Target, a response regulator receiver protein from Spirosoma: MYMDTRTERGLVIFIATDSDDEFYFYRQAFADVCPVAILYFFTRKGDLLDALKQDIYPKPALIVMDWNMAARKGYVVLSWLAQSPVWQVIPVVIMTDAHKPVDEVKCAQLGYELVLPKEPSYTKQLKQLRGLVRAFM

Starting binder, an 82-residue minibinder: MSKEELIKEIEELKEELHILYKINNKGFRFFVKLEKEFKKEGASEEVLKKVKKAKRKFVEEKDEEAREVAREIIKLLEELKK

Predicted structure:
Amino acid sequence: MYMDTRTERGLVIFIATDSDDEFYFYRQAFADVCPVAILYFFTRKGDLLDALKQDIYPKPALIVMDWNMAARKGYVVLSWLAQSPVWQVIPVVIMTDAHKPVDEVKCAQLGYELVLPKEPSYTKQLKQLRGLVRAFM
Amino acid sequence: MSKEELIKEIEELKEELHILYKINNKGFRFFVKLEKEFKKEGASEEVLKKVKKAKRKFVEEKDEEAREVAREIIKLLEELKK
């Protein structure tokens, strides 16, 4: 391939969540809705910000991030992404639990307006993820 | 290890990391296809359960491998900063 990773960048999705069960869920869901996607997984161990800063991963077409990761330590990850010329153009979707309060105004002030509730059924979650793939990939 | 050798090792490991994620994704997709084919051939629920278990085991092992490579890259980056 004579080009850089631009073609593979369009296939890369970052998934940042705090549970292995959710990683398995996203693998299953994206195998259905976008089987060519290459999923990179990040945990709550605080390694996401360090990994982004050290530039050891290809740039994704989309970042799907749990609210817990997004709001952690005063929104440090979102703030960093928003200030980076390279990363600020990458779409971020923040996934929330239906019953937890979220500060959508703060996210919007940082430039991240796409805050979506986690759907309770697999069928509805697939529809939600298909919409994201269609919009951003 | 010299600074030049560290840089080369880091770049090789970054490529290995990306390859591991591609293998992990493609391997999971093959298991999804395998499960679908067994279902079409009339496989029992017990056989389908075993395929699902193998699918989960595959991704857990490959995720661990990828995390180990990423951790090694970070260690080398810290060494490079000395």
């Amino acid at each position: 391939m004579y080009m850089d990773t631009r073609t593979e960048r369009g296939l890369v999705i970052f998934i940042a969540t705090d549970s292995d069960d959710e990683f398995y869920f996203y693998r299953q869901a994206f195998a259905d809705v976008c089987p060519v996607a290459i999923l990179y997984f990040f945990t709550r161990k605080g390694d996401l910000l360090d990994a982004l800063k050290q530039d050891i991963y290809p740039k994704p077409a989309l970042i799907v991030m749990d609210w817990n990761m997004a709001a952690r330590k005063g929104y440090v990850v979102l703030s960093w992404l928003a200030q980076s010329p390279v990363w600020q153009v990458i779409p971020v979707v923040i996934m929330t639990d239906a019953h937890k309060p979220v500060d959508e105004v703060k996210c919007a002030q940082l430039g991240y307006e796409l805050v979506l509730p986690k759907e309770p059924s697999y069928t509805k979650q697939l529809k939600q993820l298909r919409g994201l793939v269609r919009a951003f990939m | 290890m010299s600074k030049e050798e560290l840089i080369k090792e880091i770049e090789e490991l970054k490529e290995e990391l990306h390859i591991l994620y591609k293998i992990n994704n493609k391997g999971f997709r093959f298991f999804v296809k395998l499960e679908k084919e067994f279902k079409k051939e009339g496989a029992s629920e017990e056989v389908l359960k075993k395929v699902k278990k193998a699918k989960r085991k595959f991704v857990e092992e490959k995720d661990e491998e990828a995390r180990e490579v990423a951790r090694e890259i970070i260690k080398l980056l810290e060494e490079l900063k000395k």

The binder lays two helices across the target. Its first helix meets the target's strand residues I38 and Y40 and loop residues I56 and Y57. Its second reaches Y24 and R27 on a target helix, as well as Q54 and I56. All structures and binding effects here are computed, and only experiments could confirm them. Each mutant is compared with the parent, the best design so far.

The mutant with L to I at position 17 is predicted to bind about as well as the parent. Both side chains rest against the target's Y57, so this spot seems to accept either hydrocarbon shape. The parent keeps L17.

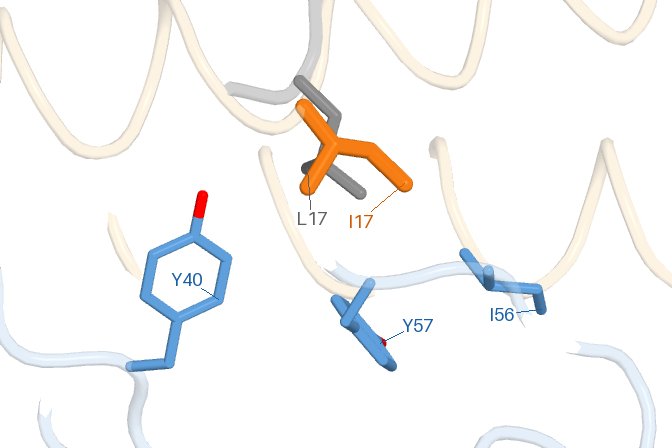
L to I at position 17 beside target Y40, I56 and Y57, with the old side chain gray, the new one orange and target residues blue. Each close-up shows one of several predicted models, with close polar atoms joined by dashes; a bond that most other predictions lack is treated as absent in the text.

Applied to the parent, K to E at position 14, L to R at 17 and I to V at 74 strongly disfavor predicted binding. No reliable complex emerges. In the parent, K14 hydrogen-bonds to the target's D55 backbone, while L17 and I74 touch its Y57 and Q54. Placing an acid near D55 or a charge against Y57 could each be costly.

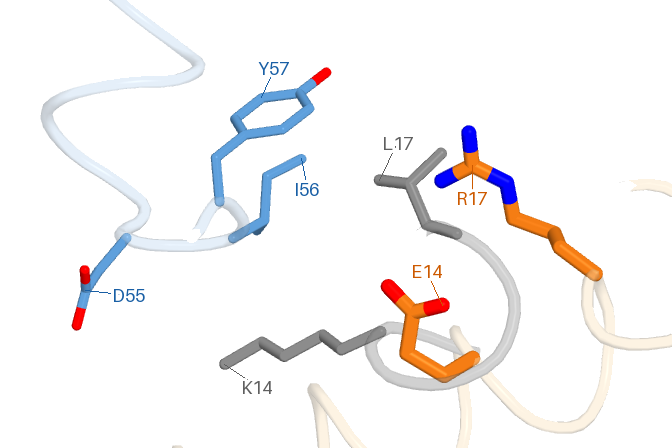
L to R at 17 and K to E at 14, overlaid on the parent's pose near target D55, I56 and Y57.

The computed outcome for I to N at position 74 with L to E at 77 is a large loss. Both original residues lean on the target's Q54, and the mutant has no dependable placement. The polar replacements may remove useful nonpolar cover, though their effects cannot be separated.

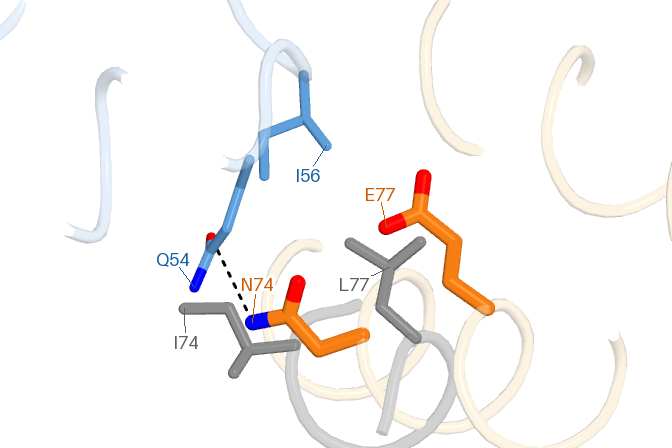
I to N at 74 and L to E at 77, with target Q54 and I56.

Y to D at position 21 is predicted to be highly unfavorable. The parent's ring nestles against the target's Y40 and Y57, and the mutant's binding mode is unresolved. A short, charged aspartate is probably a poor partner for those aromatic surfaces.

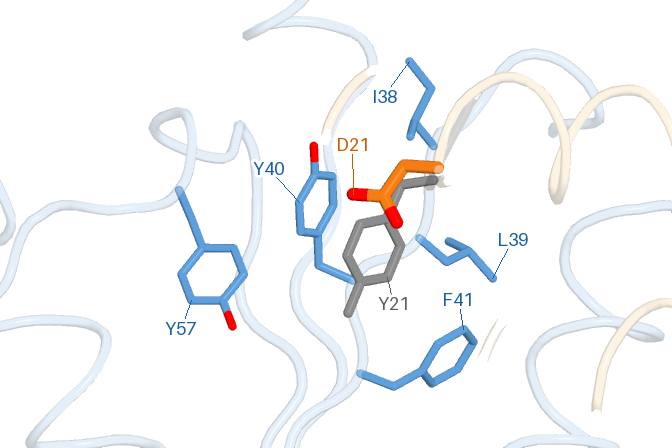
Y to D at 21, overlaid on the parent's pose near target I38, L39, Y40, F41 and Y57.

With Y to H at position 21 and N to S at 25 installed, the binder is expected to be superior. H21 keeps a ring against the target's Y40 but gives up Y57. S25 hydrogen-bonds to the target's L39 backbone, where N25 bonded to the A37 backbone and touched I38. Elsewhere, binder V32 gains contact with target Q28, while binder K14 loses its hydrogen bond and L77 loosens from target Q54. The smaller pair may fit the strand edge better, and this mutant becomes the parent.

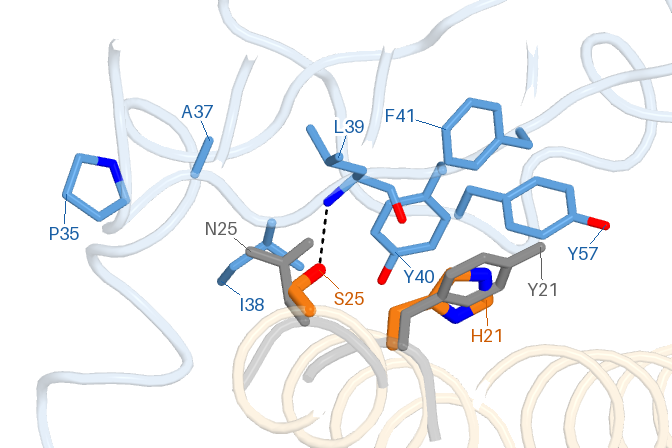
Y to H at 21 and N to S at 25, with target P35, A37, I38, L39, Y40, F41 and Y57.

The takeaway for L to K at position 17 is that predicted binding deteriorates sharply. Leucine's contact with the target's Y57 gives way to an uncertain complex. Since isoleucine is tolerated, the likely problem is a charge in a nonpolar spot.

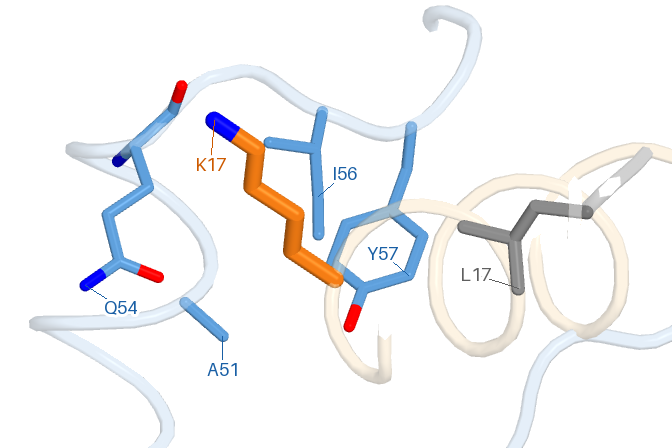
L to K at 17, overlaid on the parent's pose near target A51, Q54, I56 and Y57.

The mutant with E to N at position 15 and L to R at 77 looks like a worse binder in the prediction. Position 15 only grazes the target before and after. R77 adds hydrogen bonds to the backbone of target Q54 and D55, which L77 could not make. Binder K55 also gains contact with target Y24, while binder V32 leaves target Q28. These contacts do not explain the decline.

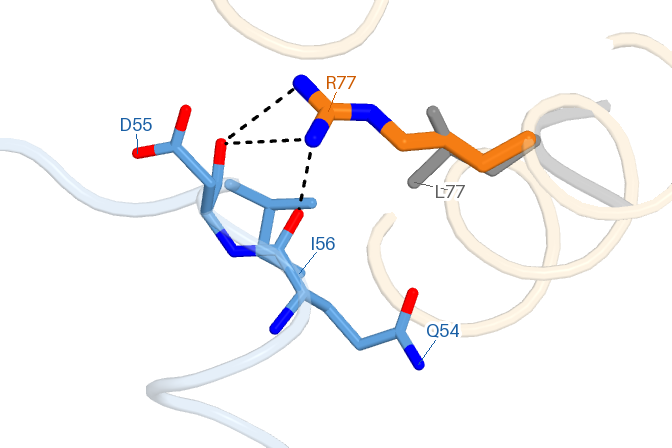
L to R at 77, with target Q54, D55 and I56.

Applied to the parent, H to Y at position 18 and D to E at 63 favor binding in the model. Y18 trades histidine's hydrogen bonds to target E8 and Y40 for one to the G10 backbone, and lies against R9 and I38. E63 keeps the salt bridge to target R27 and also reaches F23. Binder H21 gains a hydrogen bond to the target's L39 backbone. Extra reach at either position may help, and both mutations are carried forward.

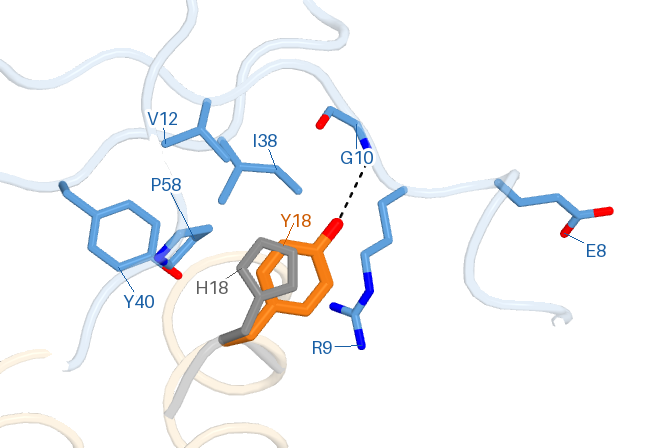
H to Y at 18, with target E8, R9, G10, V12, I38, Y40 and P58.

The predicted outcome for Y to K at position 18, R to Y at 29 and E to P at 63 is a heavy loss, with no trustworthy docking. The mutations remove the ring on target I38, the arginine that bonds to the target's P35 backbone, and the acid paired with target R27. Proline may also distort the second helix.

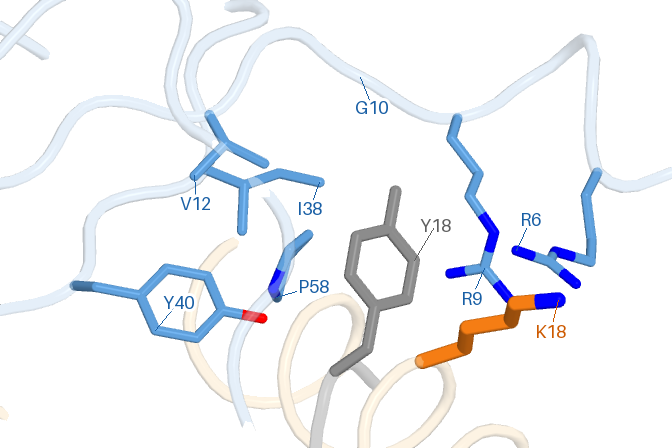
Y to K at 18, overlaid on the parent's pose near target R6, R9, G10, V12, I38, Y40 and P58.

N to F at position 24 is computed to be very unfavorable. N24 only brushes the target's R27, yet the mutant finds no clear binding mode. The contacts offer little explanation, although a bulky ring might crowd the interface.

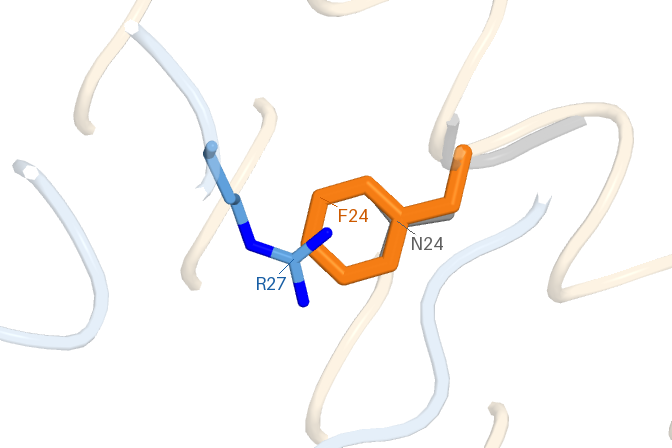
N to F at 24, with target R27.

With E to P at position 15 and K to R at 22 installed, the binder is expected to be far inferior. In this parent, E15 forms a salt bridge with target R9 and K22 lies along target I38. The mutant cannot be placed reliably. Proline within a helix is a natural suspect, but arginine is not tested alone.

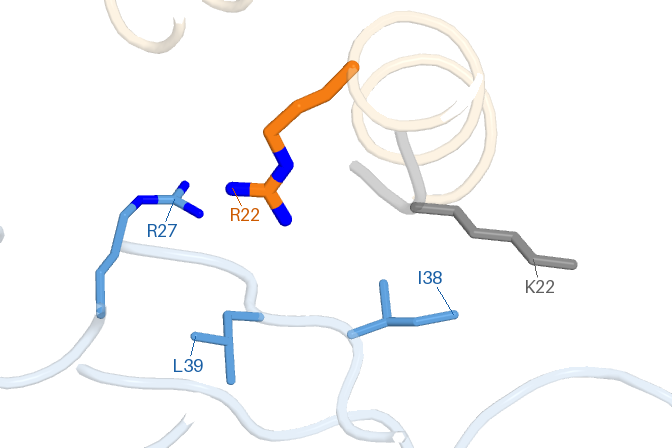
K to R at 22, overlaid on the parent's pose near target R27, I38 and L39.

The takeaway for Y to F at position 18 with F to V at 28 is a steep fall in predicted binding, leaving the complex ill-defined. F18 lacks the hydroxyl available to bond with the target's G10 backbone. V28 is much smaller than the ring that spans target R27, Q28 and A31. Either change could be responsible.

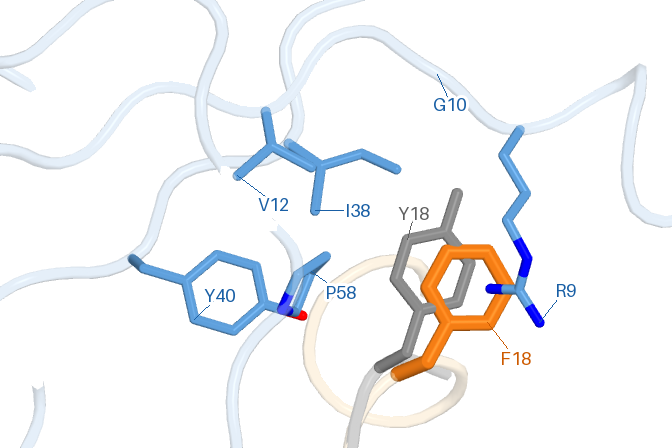
Y to F at 18, overlaid on the parent's pose near target R9, G10, V12, I38, Y40 and P58.

The mutant with K to L at position 14 and L to Q at 17 looks like a much worse binder by computation. The original residues cover target I56 and Y57, and no convincing arrangement replaces theirs. This fits a nonpolar preference at 17, though L14 may contribute.

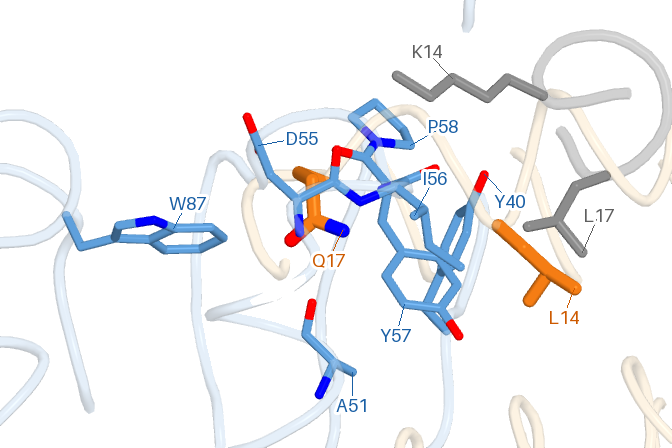
L to Q at 17 and K to L at 14, overlaid on the parent's pose near target Y40, A51, D55, I56, Y57, P58 and W87.

Applied to the parent, F to Q at position 28, E to Q at 63 and I to T at 74 greatly disfavor predicted binding. The mutant's position on the target is uncertain. It gives up the ring on the target's helix, the charge facing target R27 and nonpolar bulk beside target Q54, so no single cause stands out.

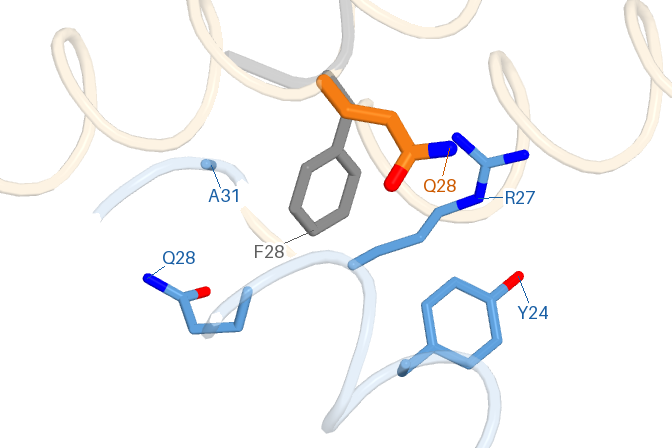
F to Q at 28, overlaid on the parent's pose near target Y24, R27, Q28 and A31.

The modelled outcome for K to L at position 22 is a large loss, with no well-defined complex. Leucine might seem a good partner for the target's I38, which K22 touches. The result suggests that lysine's length, flexibility or charge matters more than added hydrophobicity.

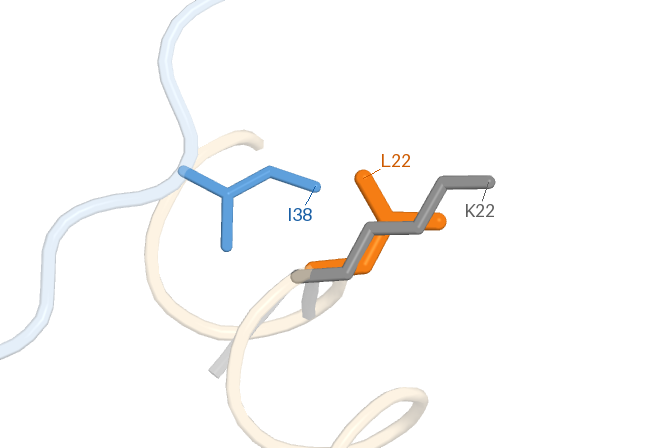
K to L at 22, overlaid on the parent's pose near target I38.

K to R at position 14, R to L at 29 and A to G at 70 are together predicted to be strongly unfavorable. R14 bonds to the target's D55 backbone, where K14 rested on I56. L29 touches target A31 and P35 but loses the backbone hydrogen bond, and position 70 remains marginal. Binder F28 and K55 gain contact with target Y24, while binder V59 leaves target F23 and Y24 and binder E60 loses its bond to Y24. This rearrangement, or glycine weakening the helix, may account for the drop.

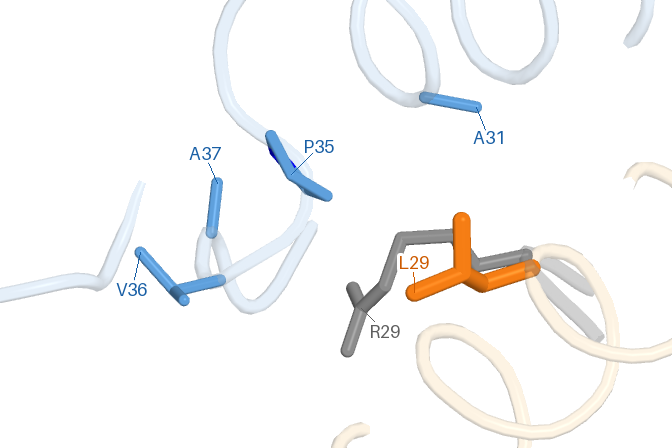
R to L at 29, with target A31, P35, V36 and A37.

With L to K at position 77 installed, the binder is expected to be superior. L77 only skims target Q54 and I56, whereas K77 hydrogen-bonds to the Q54 backbone. That plausibly explains the gain, even though binder E60 loses its bond to target Y24. Arginine made a similar contact in a mutant that fared worse, but it came with a second mutation and an earlier parent. K77 is carried forward.

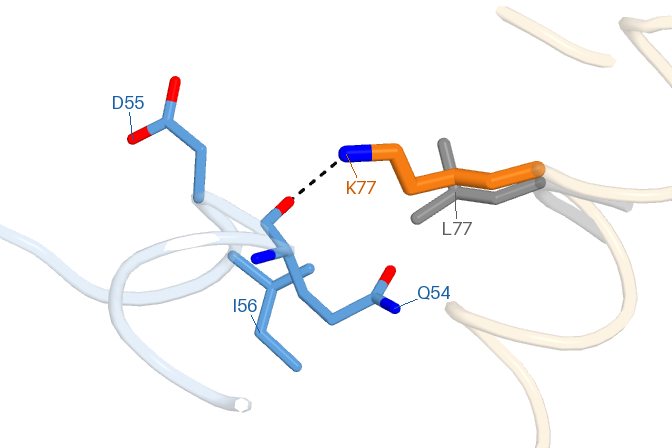
L to K at 77, with target Q54, D55 and I56.

The takeaway for E to K at position 9, K to E at 26 and K to A at 57 is that predicted binding improves. None of these positions holds a lasting target contact before or after, although binder E60 regains its hydrogen bond to target Y24. The effect may be indirect, through charge distribution or helix stability. All three mutations are kept.

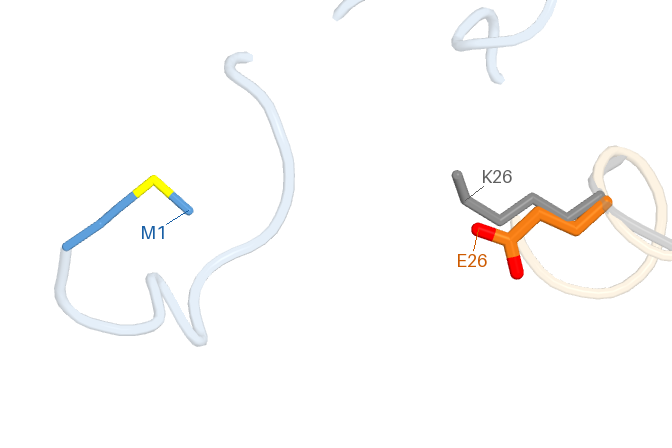
K to E at 26, with target M1.

This last mutant is the best design, with a confidently modelled interface and predicted binding far better than the starting binder's: MSKEELIKKIEELKEELYILHKINSEGFRFFVKLEKEFKKEGASEEVLKKVKKAKRAFVEEKEEEAREVAREIIKLKEELKK

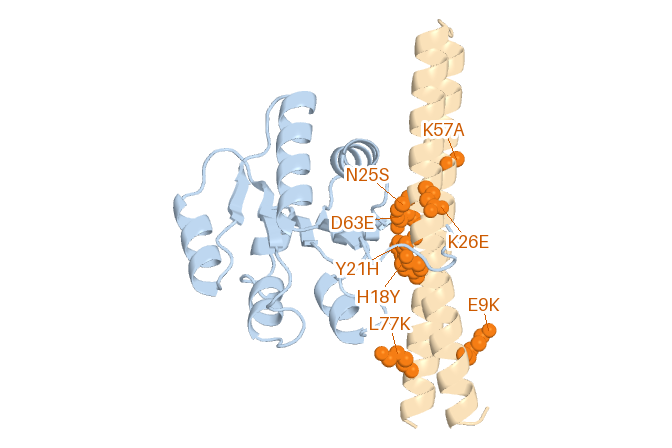
The final complex, with the target pale blue, the binder pale orange and side chains that differ from the start as orange spheres.

Against this target, the predictions favor a nonpolar L or I at binder position 17, facing target Y57, a ring at 21 against target Y40, and lysine at 22 along target I38. H21 and S25, introduced together, bond to the target's L39 backbone. Y18, on target I38, and E63, paired with target R27, are likewise favored as a pair. On the target's helix, the best design keeps the binder's aromatic F28 and nonpolar V59, with binder R29 bonding to the nearby P35 backbone. Around target Q54 to I56, it uses I73 and I74 for nonpolar contact and K14 and K77 for backbone hydrogen bonds.

The predictions argue most directly against lysine at 17, aspartate at 21, leucine at 22 and phenylalanine at 24. Helix prolines or glycine, smaller residues at 28 and polar residues at 74 also look risky, though they appear only alongside other mutations.